The target is a YlxR domain-containing protein, with the sequence MGAQTPDATEAEDDFDLSDVNGRMCIVTRESGSPETLLRFVAAPDGTVVPDLKRALPGRGCWVSPSREAVDKAVAKKLFARALKRDVKADPDLGSVVERLLVAQLIGMMNMARKAGQFITGAAKVEAAVRSGEAIAVFHSQDAAPDGVRKIDQARKAWHLGTGAEAEVPAFHLLTGAELDEQMGQNAFIHACVLAGQAGEGVVKRATLLETYRGTPRVSGAGPKSQ

The starting design is an 89-residue minibinder: MKEKIKKVIDLIEKILKTYFSKDMNDKIDDFIKKLRKLADDYDDDDDDFKKESKKVFEEFYNELKKTGNILYLMYKKYAASMFKYVLNQ

Here is the predicted structure of the unmutated complex.
């Protein structure tokens, strides 16, 4: 009655995460925490699957959260070496990860809205920034420059007027099409999040997506540099 | 073995509910219920079980396509791969 390798339970046992250096990027070799790296696993059939919530069983490996790093891991076949088996990595894996990160961000925005921690509308966003309630601002990439400038002025006024160590960050991550496709009538042009577990969750996921896509280098301190 | 199959079905449910939004729960529950019924009604090495299980996975895939939730099909593919792997042992 030998152990029936593999089933889901036995596959979990066979997929010991400790056998892969679980906190070092297989591409850059830089160390990071599980919260700052992307986890990938091999399904039993060898398919490489991103595991954004770190909930999939089996042996995993880690990649720095950049499109370039994921694309390089595919192109250089680094997943096979890291996972110690033959694997099937989709040539478009980098694009798949990006779309999943967008979906994860939008899902968290929906949770923040249900928690009362997500505000939409240019006037309401400006007011929340001026009152110090907003912890981050979001603009559709299609937003008119005048609307963005008004909110930027409010962000600068709050920062200068209070002496806050850093400006309230502003993100320009989602096109109108992406918002329409994934949020429907809840799509926004201007939004902000308030302090709270869900609002902070939005900021964390926005920062991850921004890092993944790569942003122009900005001279300035901190994550709120523009 | 039936017990291994039932453990895999439980894991598949957990994975799908972790990665899909709660508004998909009814569809996930229906899918899982169908798999559990097949596991109760058939032996795990039965060719009819394998055939019927494939149909249930295909039906779920088609439901995901209709909703436009195509981005999460990878997690369904992981689940299908795990189920097939257990079936072929």
């Amino acid at each position: 009655m030998g152990a029936q390798t593999p089933d889901a339970t036995e596959a979990e046992d066979d997929f010991d995460l400790s056998d892969v250096n679980g906190r070092m990027c297989i591409v850059t070799r830089e160390s990071g925490s599980p919260e700052t790296l992307l986890r990938f696993v091999a399904a039993p059939d060898g398919t490489v699957v991103p595991d954004l919530k770190r909930a999939l069983p089996g042996r995993g490996c880690w990649v720095s959260p950049s499109r370039e790093a994921v694309d390089k891991a595919v192109a250089k076949k680094l997943f096979a070496r890291a996972l110690k088996r033959d694997v099937k990595a989709d040539p478009d894996l980098g694009s798949v990860v990006e779309r999943l990160l967008v979906a994860q961000l939008i899902g968290m925005m929906n949770m923040a809205r249900k928690a009362g921690q997500f505000i939409t509308g240019a006037a309401k966003v400006e007011a929340a920034v001026r009152s110090g309630e907003a912890i981050a601002v979001f603009h559709s990439q299609d937003a008119a420059p005048d609307g963005v400038r008004k909110i930027d002025q409010a962000r600068k006024a709050w920062h200068l007027g209070t002496g806050a160590e850093a400006e309230v960050p502003a993100f320009h991550l989602l096109t109108g099409a992406e918002l329409d496709e994934q949020m429907g009538q809840n799509a926004f042009i201007h939004a902000c999040v308030l302090a709270g577990q869900a609002g902070e969750g939005v900021v964390k996921r926005a920062t991850l997506l921004e890092t993944y896509r790569g942003t122009p280098r900005v001279s300035g301190a901190g994550p709120k540099s523009q | 073995m039936k017990e291994k199959i039932k453990k895999v079905i439980d894991l598949i449910e957990k994975i799908l509910k972790t990665y899909f939004s709660k508004d998909m729960n009814d569809k996930i529950d229906d899918f899982i219920k169908k798999l559990r019924k097949l596991a109760d009604d058939y032996d795990d090495d039965d060719d009819d079980f394998k055939k019927e299980s494939k149909k249930v996975f295909e039906e779920f895939y088609n439901e995901l396509k209709k909703t436009g939730n195509i981005l999460y099909l990878m997690y369904k593919k992981y689940a299908a791969s795990m189920f097939k792997y257990v079936l072929n042992q």

The site on the target combines nonpolar strand residues (V41, A43, V49, P50), loops that include P44, D45 and D51 to P57, and a helical face bearing V96, R99, L100 and A103. The binder lays its fourth helix across this surface and brings its first helix against the loop around target K53 and L56. Every structure and binding outcome here is computed, not measured. Each candidate is made from the best design so far, the incumbent, and compared with it; mutations always refer to the binder.

The first candidate carries Y72E and M74D in the fourth helix. Y72 rests on target L100 and A103, and M74 on V49, P50 and V96. The prediction suggests that the pair leaves affinity lower, and the starting design stays. No reliable pose emerges, probably because carboxylates are costly to strip of water and find no compensation on these nonpolar residues.

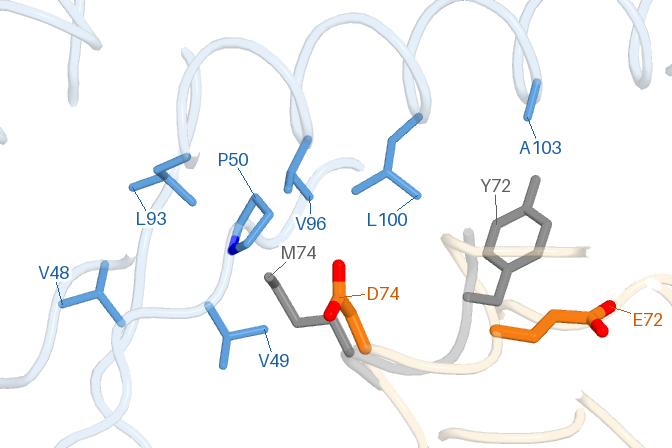
M74D and Y72E overlaid on the incumbent's pose near target V49, P50, V96 and L100, with old side chains gray, new ones orange and target residues blue. Throughout, dashed lines are the polar contacts of just the one model drawn; only those that persist from model to model count as bonds in the text.

Next come K4L, I15L, K77T and Y78R. K4 has no steady contact, I15 touches target L56, and K77 grazes T47. Y78 lies against target V41, A43, V49, L56 and P57 and hydrogen-bonds to the P57 backbone. Predicted consequence: greatly weakened binding, and the set is dropped. The complex cannot be placed with confidence. Arginine in a nonpolar pocket is the obvious suspect, though it is not tested alone.

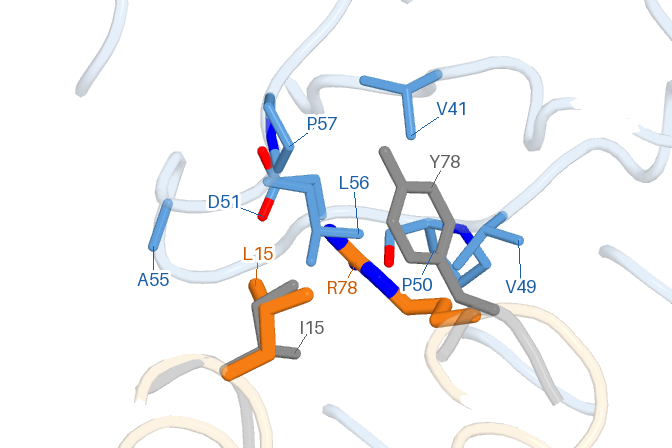
Y78R and I15L overlaid on the incumbent's pose near target V41, V49, L56 and P57.

D46I and Y78F change a third-helix residue with no steady target contact and remove the hydroxyl from the ring in that same pocket. Together they yield a looser predicted binder and are not kept. With no dependable pose, the loss could reflect either the missing hydrogen bond or an effect of isoleucine on the binder's own fold.

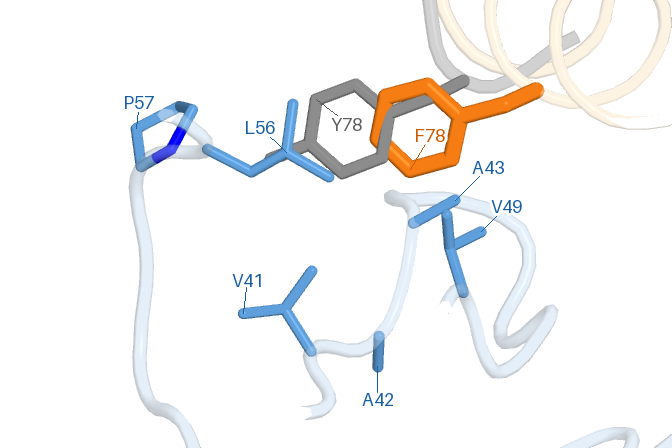
Y78F beside target V41, A43, V49, L56 and P57.

L11F enlarges a first-helix residue that brushes target P57, while Y85L replaces a ring lying on target P44. It would seem from the model that they leave affinity far lower, so the incumbent stands. The binding geometry becomes uncertain. Aromatic faces pack well against proline, and leucine may be a poor substitute, but crowding by F11 is also possible.

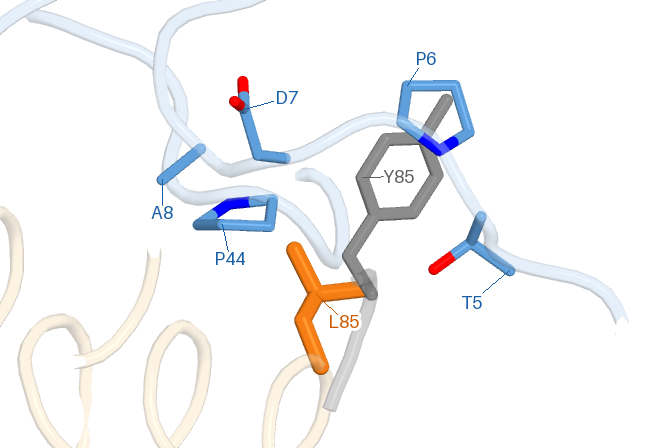
Y85L beside target P44 and residues T5 to A8.

Y78F returns to the pocket between target V41 and P57, now with K84E, at a position with no steady contact. The computed consequence is strengthened binding, and this becomes the incumbent. F78 keeps the tyrosine's packing partners without its hydrogen bond, and E84 makes no steady contact. Elsewhere, binder I15 gains target P57 and binder L71 gains target L100. The hydroxyl thus appears dispensable, and D46I becomes the likelier cause of the earlier loss, although the gain cannot be assigned to either mutation alone.

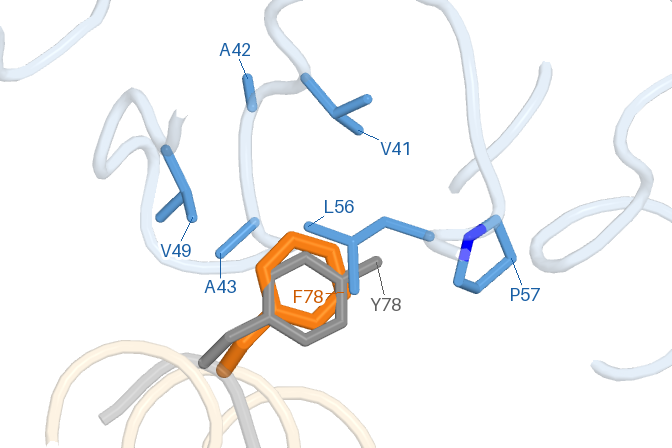
Y78F among target V41, A42, A43, V49, L56 and P57.

Another candidate combines Y75L, F78Q, S81W and V86I. Y75 touches target L56 and hydrogen-bonds to the P50 backbone, F78 fills the pocket, S81 bonds to the D45 backbone, and V86 has no steady partner. Applied to the incumbent, they yield a much looser binder in the model and are discarded. No credible pose remains, plausibly because two rings and two hydrogen bonds go at once while a bulky indole replaces serine.

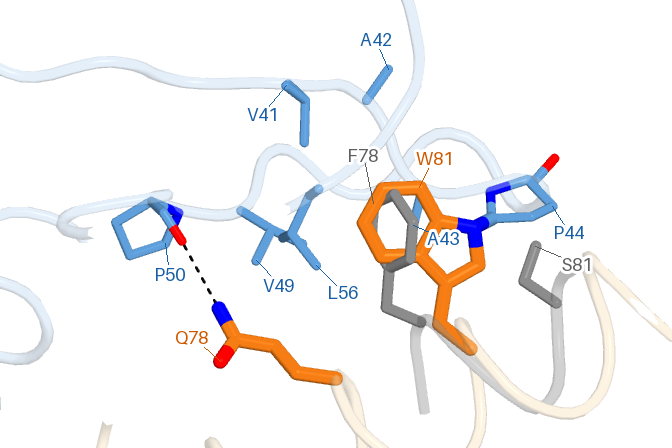
F78Q and S81W near target V41, A43, P44 and V49.

T18E, Y19W, S81Y and M82L involve both helices. T18 packs against target K53 and A55, with a backbone hydrogen bond to K53. Y19 bonds to target D51 and lies along K53, A55 and L56; S81 holds D45, and M82 touches P44 and P57. Affinity is predicted to end up far lower, and none is retained. The arrangement is unresolved, but tryptophan cannot offer a hydrogen bond from where the tyrosine hydroxyl sits, and Y81 may be too large.

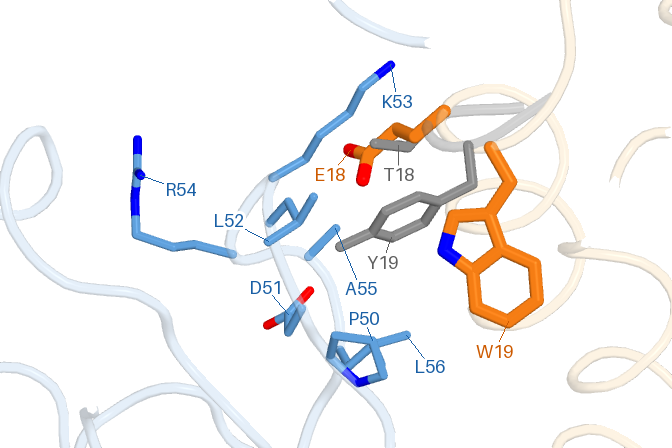
Y19W and T18E overlaid on the incumbent's pose along target D51 to L56.

The following candidate has I9T, E59D, M82L and Y85W. Neither I9 nor E59 steadily touches the target, whereas M82 meets target P44 and P57 and Y85 covers P44. Modelled consequence: strengthened binding, with all four carried forward. L82 and W85 both pack on P44, L82 gives up the P57 contact, and T9 and D59 stay out of the interface. The broader indole may cover the proline better, though its contribution is not isolated.

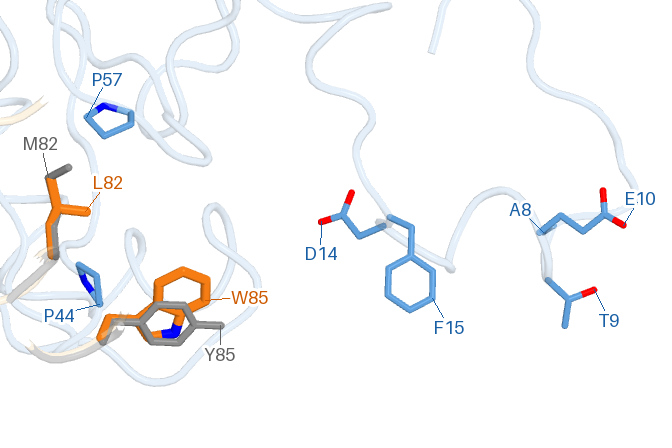
Y85W and M82L near target P44, P57 and F15.

Y19K and S81R put positive charges at two hydrogen-bonding positions. Y19 now bonds to target D51 and the backbone of L52 and K53, and S81 to the D45 backbone. The pair yields a much looser predicted binder and is set aside. No trustworthy pose is found. Nearby aspartates might seem to invite cations, but long, flexible side chains probably cannot reproduce the ring's packing or the serine's short reach.

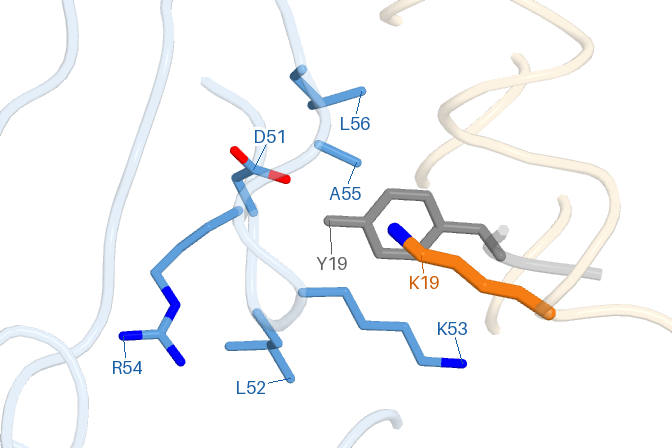
Y19K overlaid on the incumbent's pose beside target D51, K53 and L56.

I70Y alters a fourth-helix residue without steady contact, and S81I replaces the serine bonded to target D45. It would seem that they leave computed affinity far lower, and the incumbent is unchanged. Here the new contacts can be read: Y70 still has no steady partner, while I81 packs against target P44 and D45 but loses the hydrogen bond. Added nonpolar contact apparently does not repay the loss of a backbone partner, although Y70 may contribute.

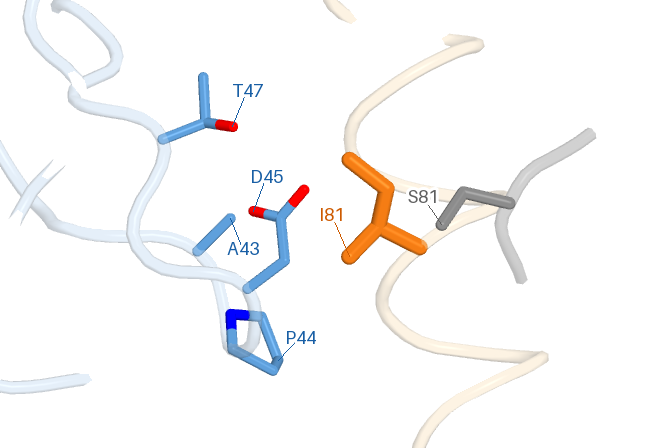
S81I beside target A43, P44, D45 and T47.

L71M, M74W, Y75F and F78I rework the fourth helix. L71 touches target R99 and L100, M74 meets V49, P50 and V96, Y75 packs on V49 and L56 while bonding to P50, and F78 occupies the pocket. The expected consequence is greatly weakened binding, so they go no further. The model settles on no clear pose. All four replacements are hydrophobic, which suggests that shape, and perhaps the Y75 hydroxyl, matters beyond greasiness.

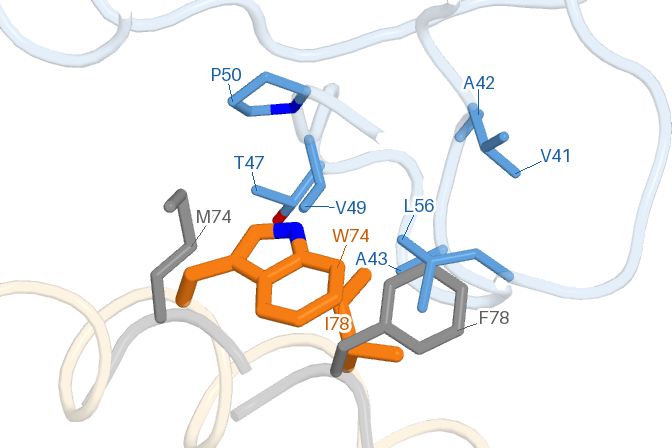
M74W and F78I overlaid on the incumbent's pose near target V41, V49, P50 and L56.

I15V and Y75F are small trims. One takes a carbon from the side chain on target L56 and P57; the other takes the hydroxyl from the tyrosine bonded to the P50 backbone. They yield a much looser binder by prediction and are rejected. Again the placement is uncertain. Unlike the hydroxyl at 78, the one at 75 may be needed, but reduced packing by V15 could also be responsible.

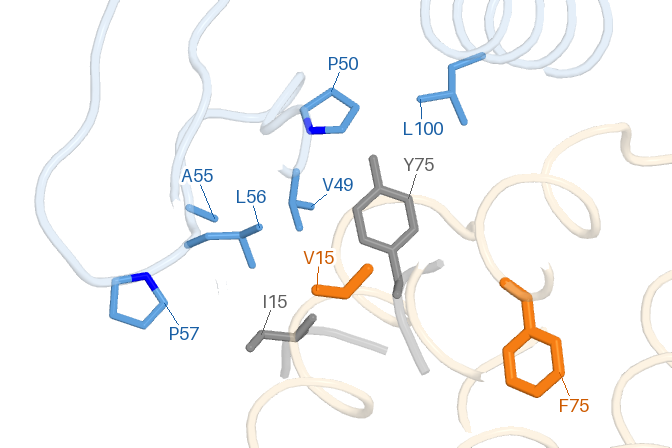
I15V and Y75F near target V49, P50, L56 and P57.

Y19E and L71F change the tyrosine bonded to the target's D51 to K53 stretch and the leucine on target R99 and L100. The model indicates that they leave affinity far lower, and neither is adopted. There is no firm pose to inspect. Glutamate would lose the ring's packing and face a like charge on D51, while phenylalanine may fit the helical face poorly.

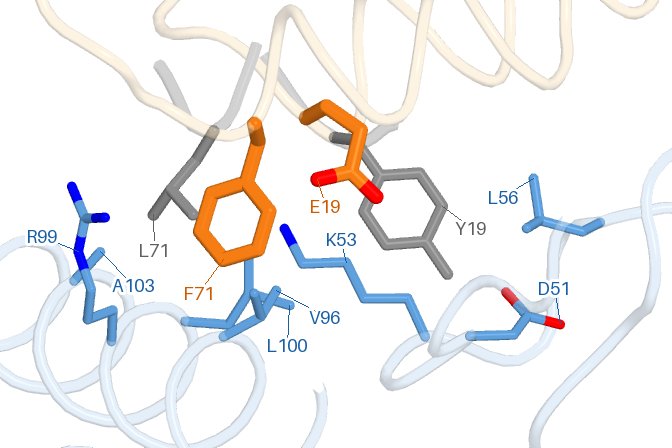
Y19E and L71F overlaid on the incumbent's pose near target D51, K53, R99 and L100.

T18Y and L82F introduce rings where T18 sits against target K53 and A55 and L82 against P44. Predicted consequence: greatly weakened binding, leaving the incumbent in place. The complex is poorly defined, perhaps because one or both positions lack room for a ring.

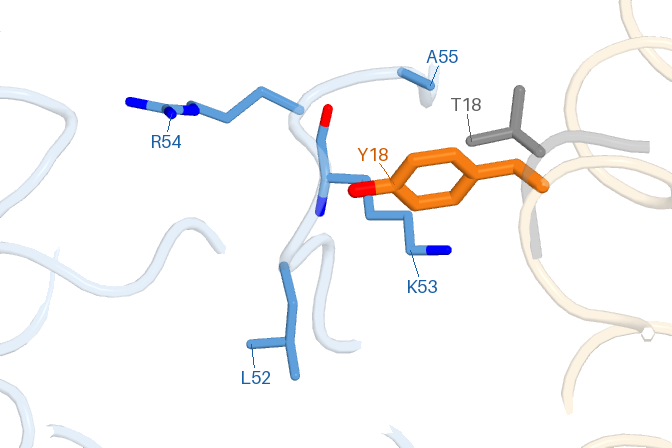
T18Y overlaid on the incumbent's pose beside target L52 to A55.

K7R and I70E lie in the first and fourth helices, and neither original residue steadily touches the target. The two yield a tighter predicted binder, which becomes the incumbent. R7 and E70 make no steady contact either, so the contacts do not explain the gain. An effect on the binder's own helices or surface charge is possible.

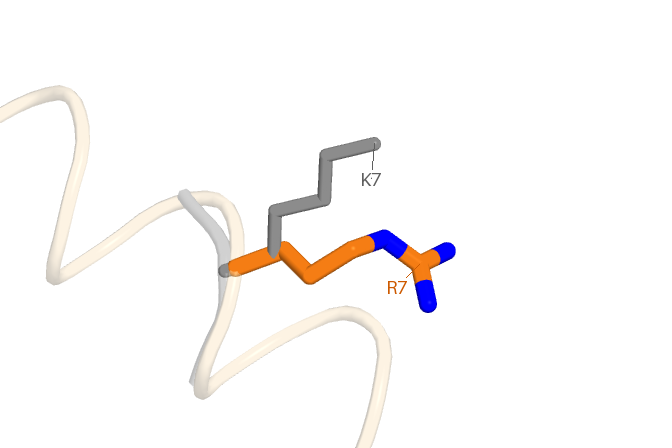
K7R, with no target residue close enough to be drawn.

T18V, Y19E, F78Q and L82R replace the two residues on the target's K53 loop, the pocket phenylalanine, and a leucine that now only skims target P44 and P57. It would seem that they leave modelled affinity far lower, and the set is dropped. No convincing pose results. Y19E and F78Q have each appeared in an unfavorable combination before, consistent with a need for both rings.

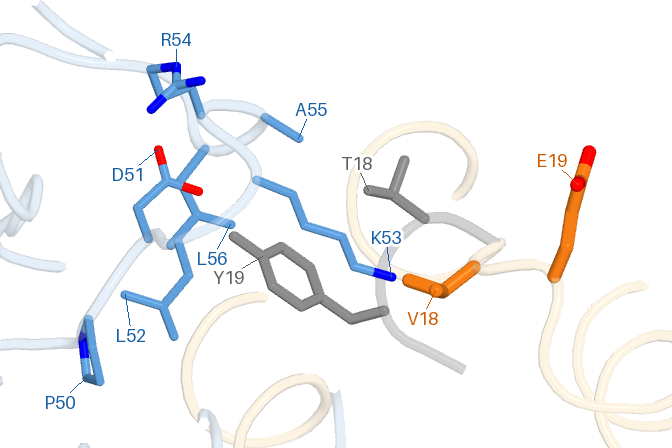
Y19E and T18V overlaid on the incumbent's pose near target D51, K53, A55 and L56.

T18E, Y19R, Y75V and F78L also alter the pair on target K53, along with the tyrosine bonded to target P50 and the ring in the pocket. The computed consequence is greatly weakened binding, and the incumbent holds. The pose is again indeterminate. Removing three aromatic side chains probably strips away much of the packing around target L56, which all three touch.

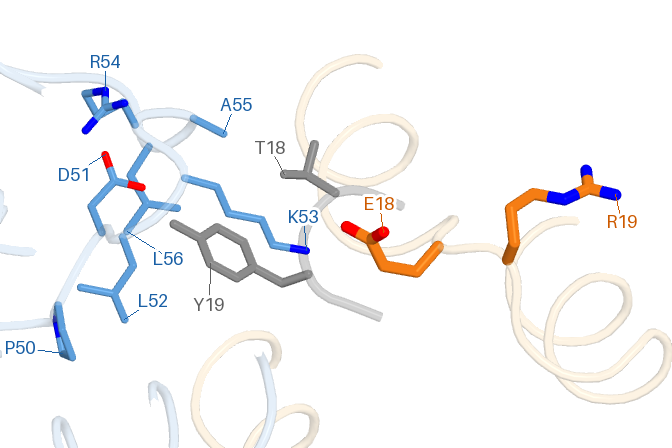
Y19R and T18E overlaid on the incumbent's pose along target D51 to L56.

The best design carries K7R, I9T, E59D, I70E, Y78F, M82L, K84E and Y85W. It has a confidently modelled interface and is predicted to bind far better than the start. Its sequence is MKEKIKRVTDLIEKILKTYFSKDMNDKIDDFIKKLRKLADDYDDDDDDFKKESKKVFEDFYNELKKTGNELYLMYKKFAASLFEWVLNQ

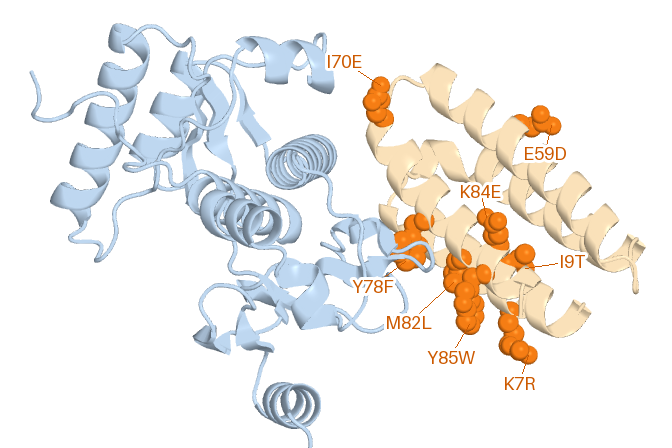
The whole final complex, with the target pale blue, the binder pale orange and side chains that differ from the start as orange spheres.

For this target, the predictions favor a closely fitted nonpolar core. Binder F78 fills the pocket of target V41, A43, V49, L56 and P57, where an aromatic ring seems wanted but a hydroxyl is not required. Binder L11 and I15 cover target P57, with I15 also on L56; M74 and L71 extend the packing to target V96, R99 and L100; and a large ring, W85, lies on target P44.

Around that core they favor precise hydrogen bonds: tyrosine at 19 for target D51 and the neighboring backbone, tyrosine at 75 for the P50 backbone, serine at 81 for the D45 backbone, and a compact threonine at 18 beside K53. They disfavor charged or polar replacements in the core, bulk at 18 or 81, and loss of the aromatic rings, while several positions outside the interface accept polar or charged residues. Because every candidate changes several residues, these preferences are inferred from combinations.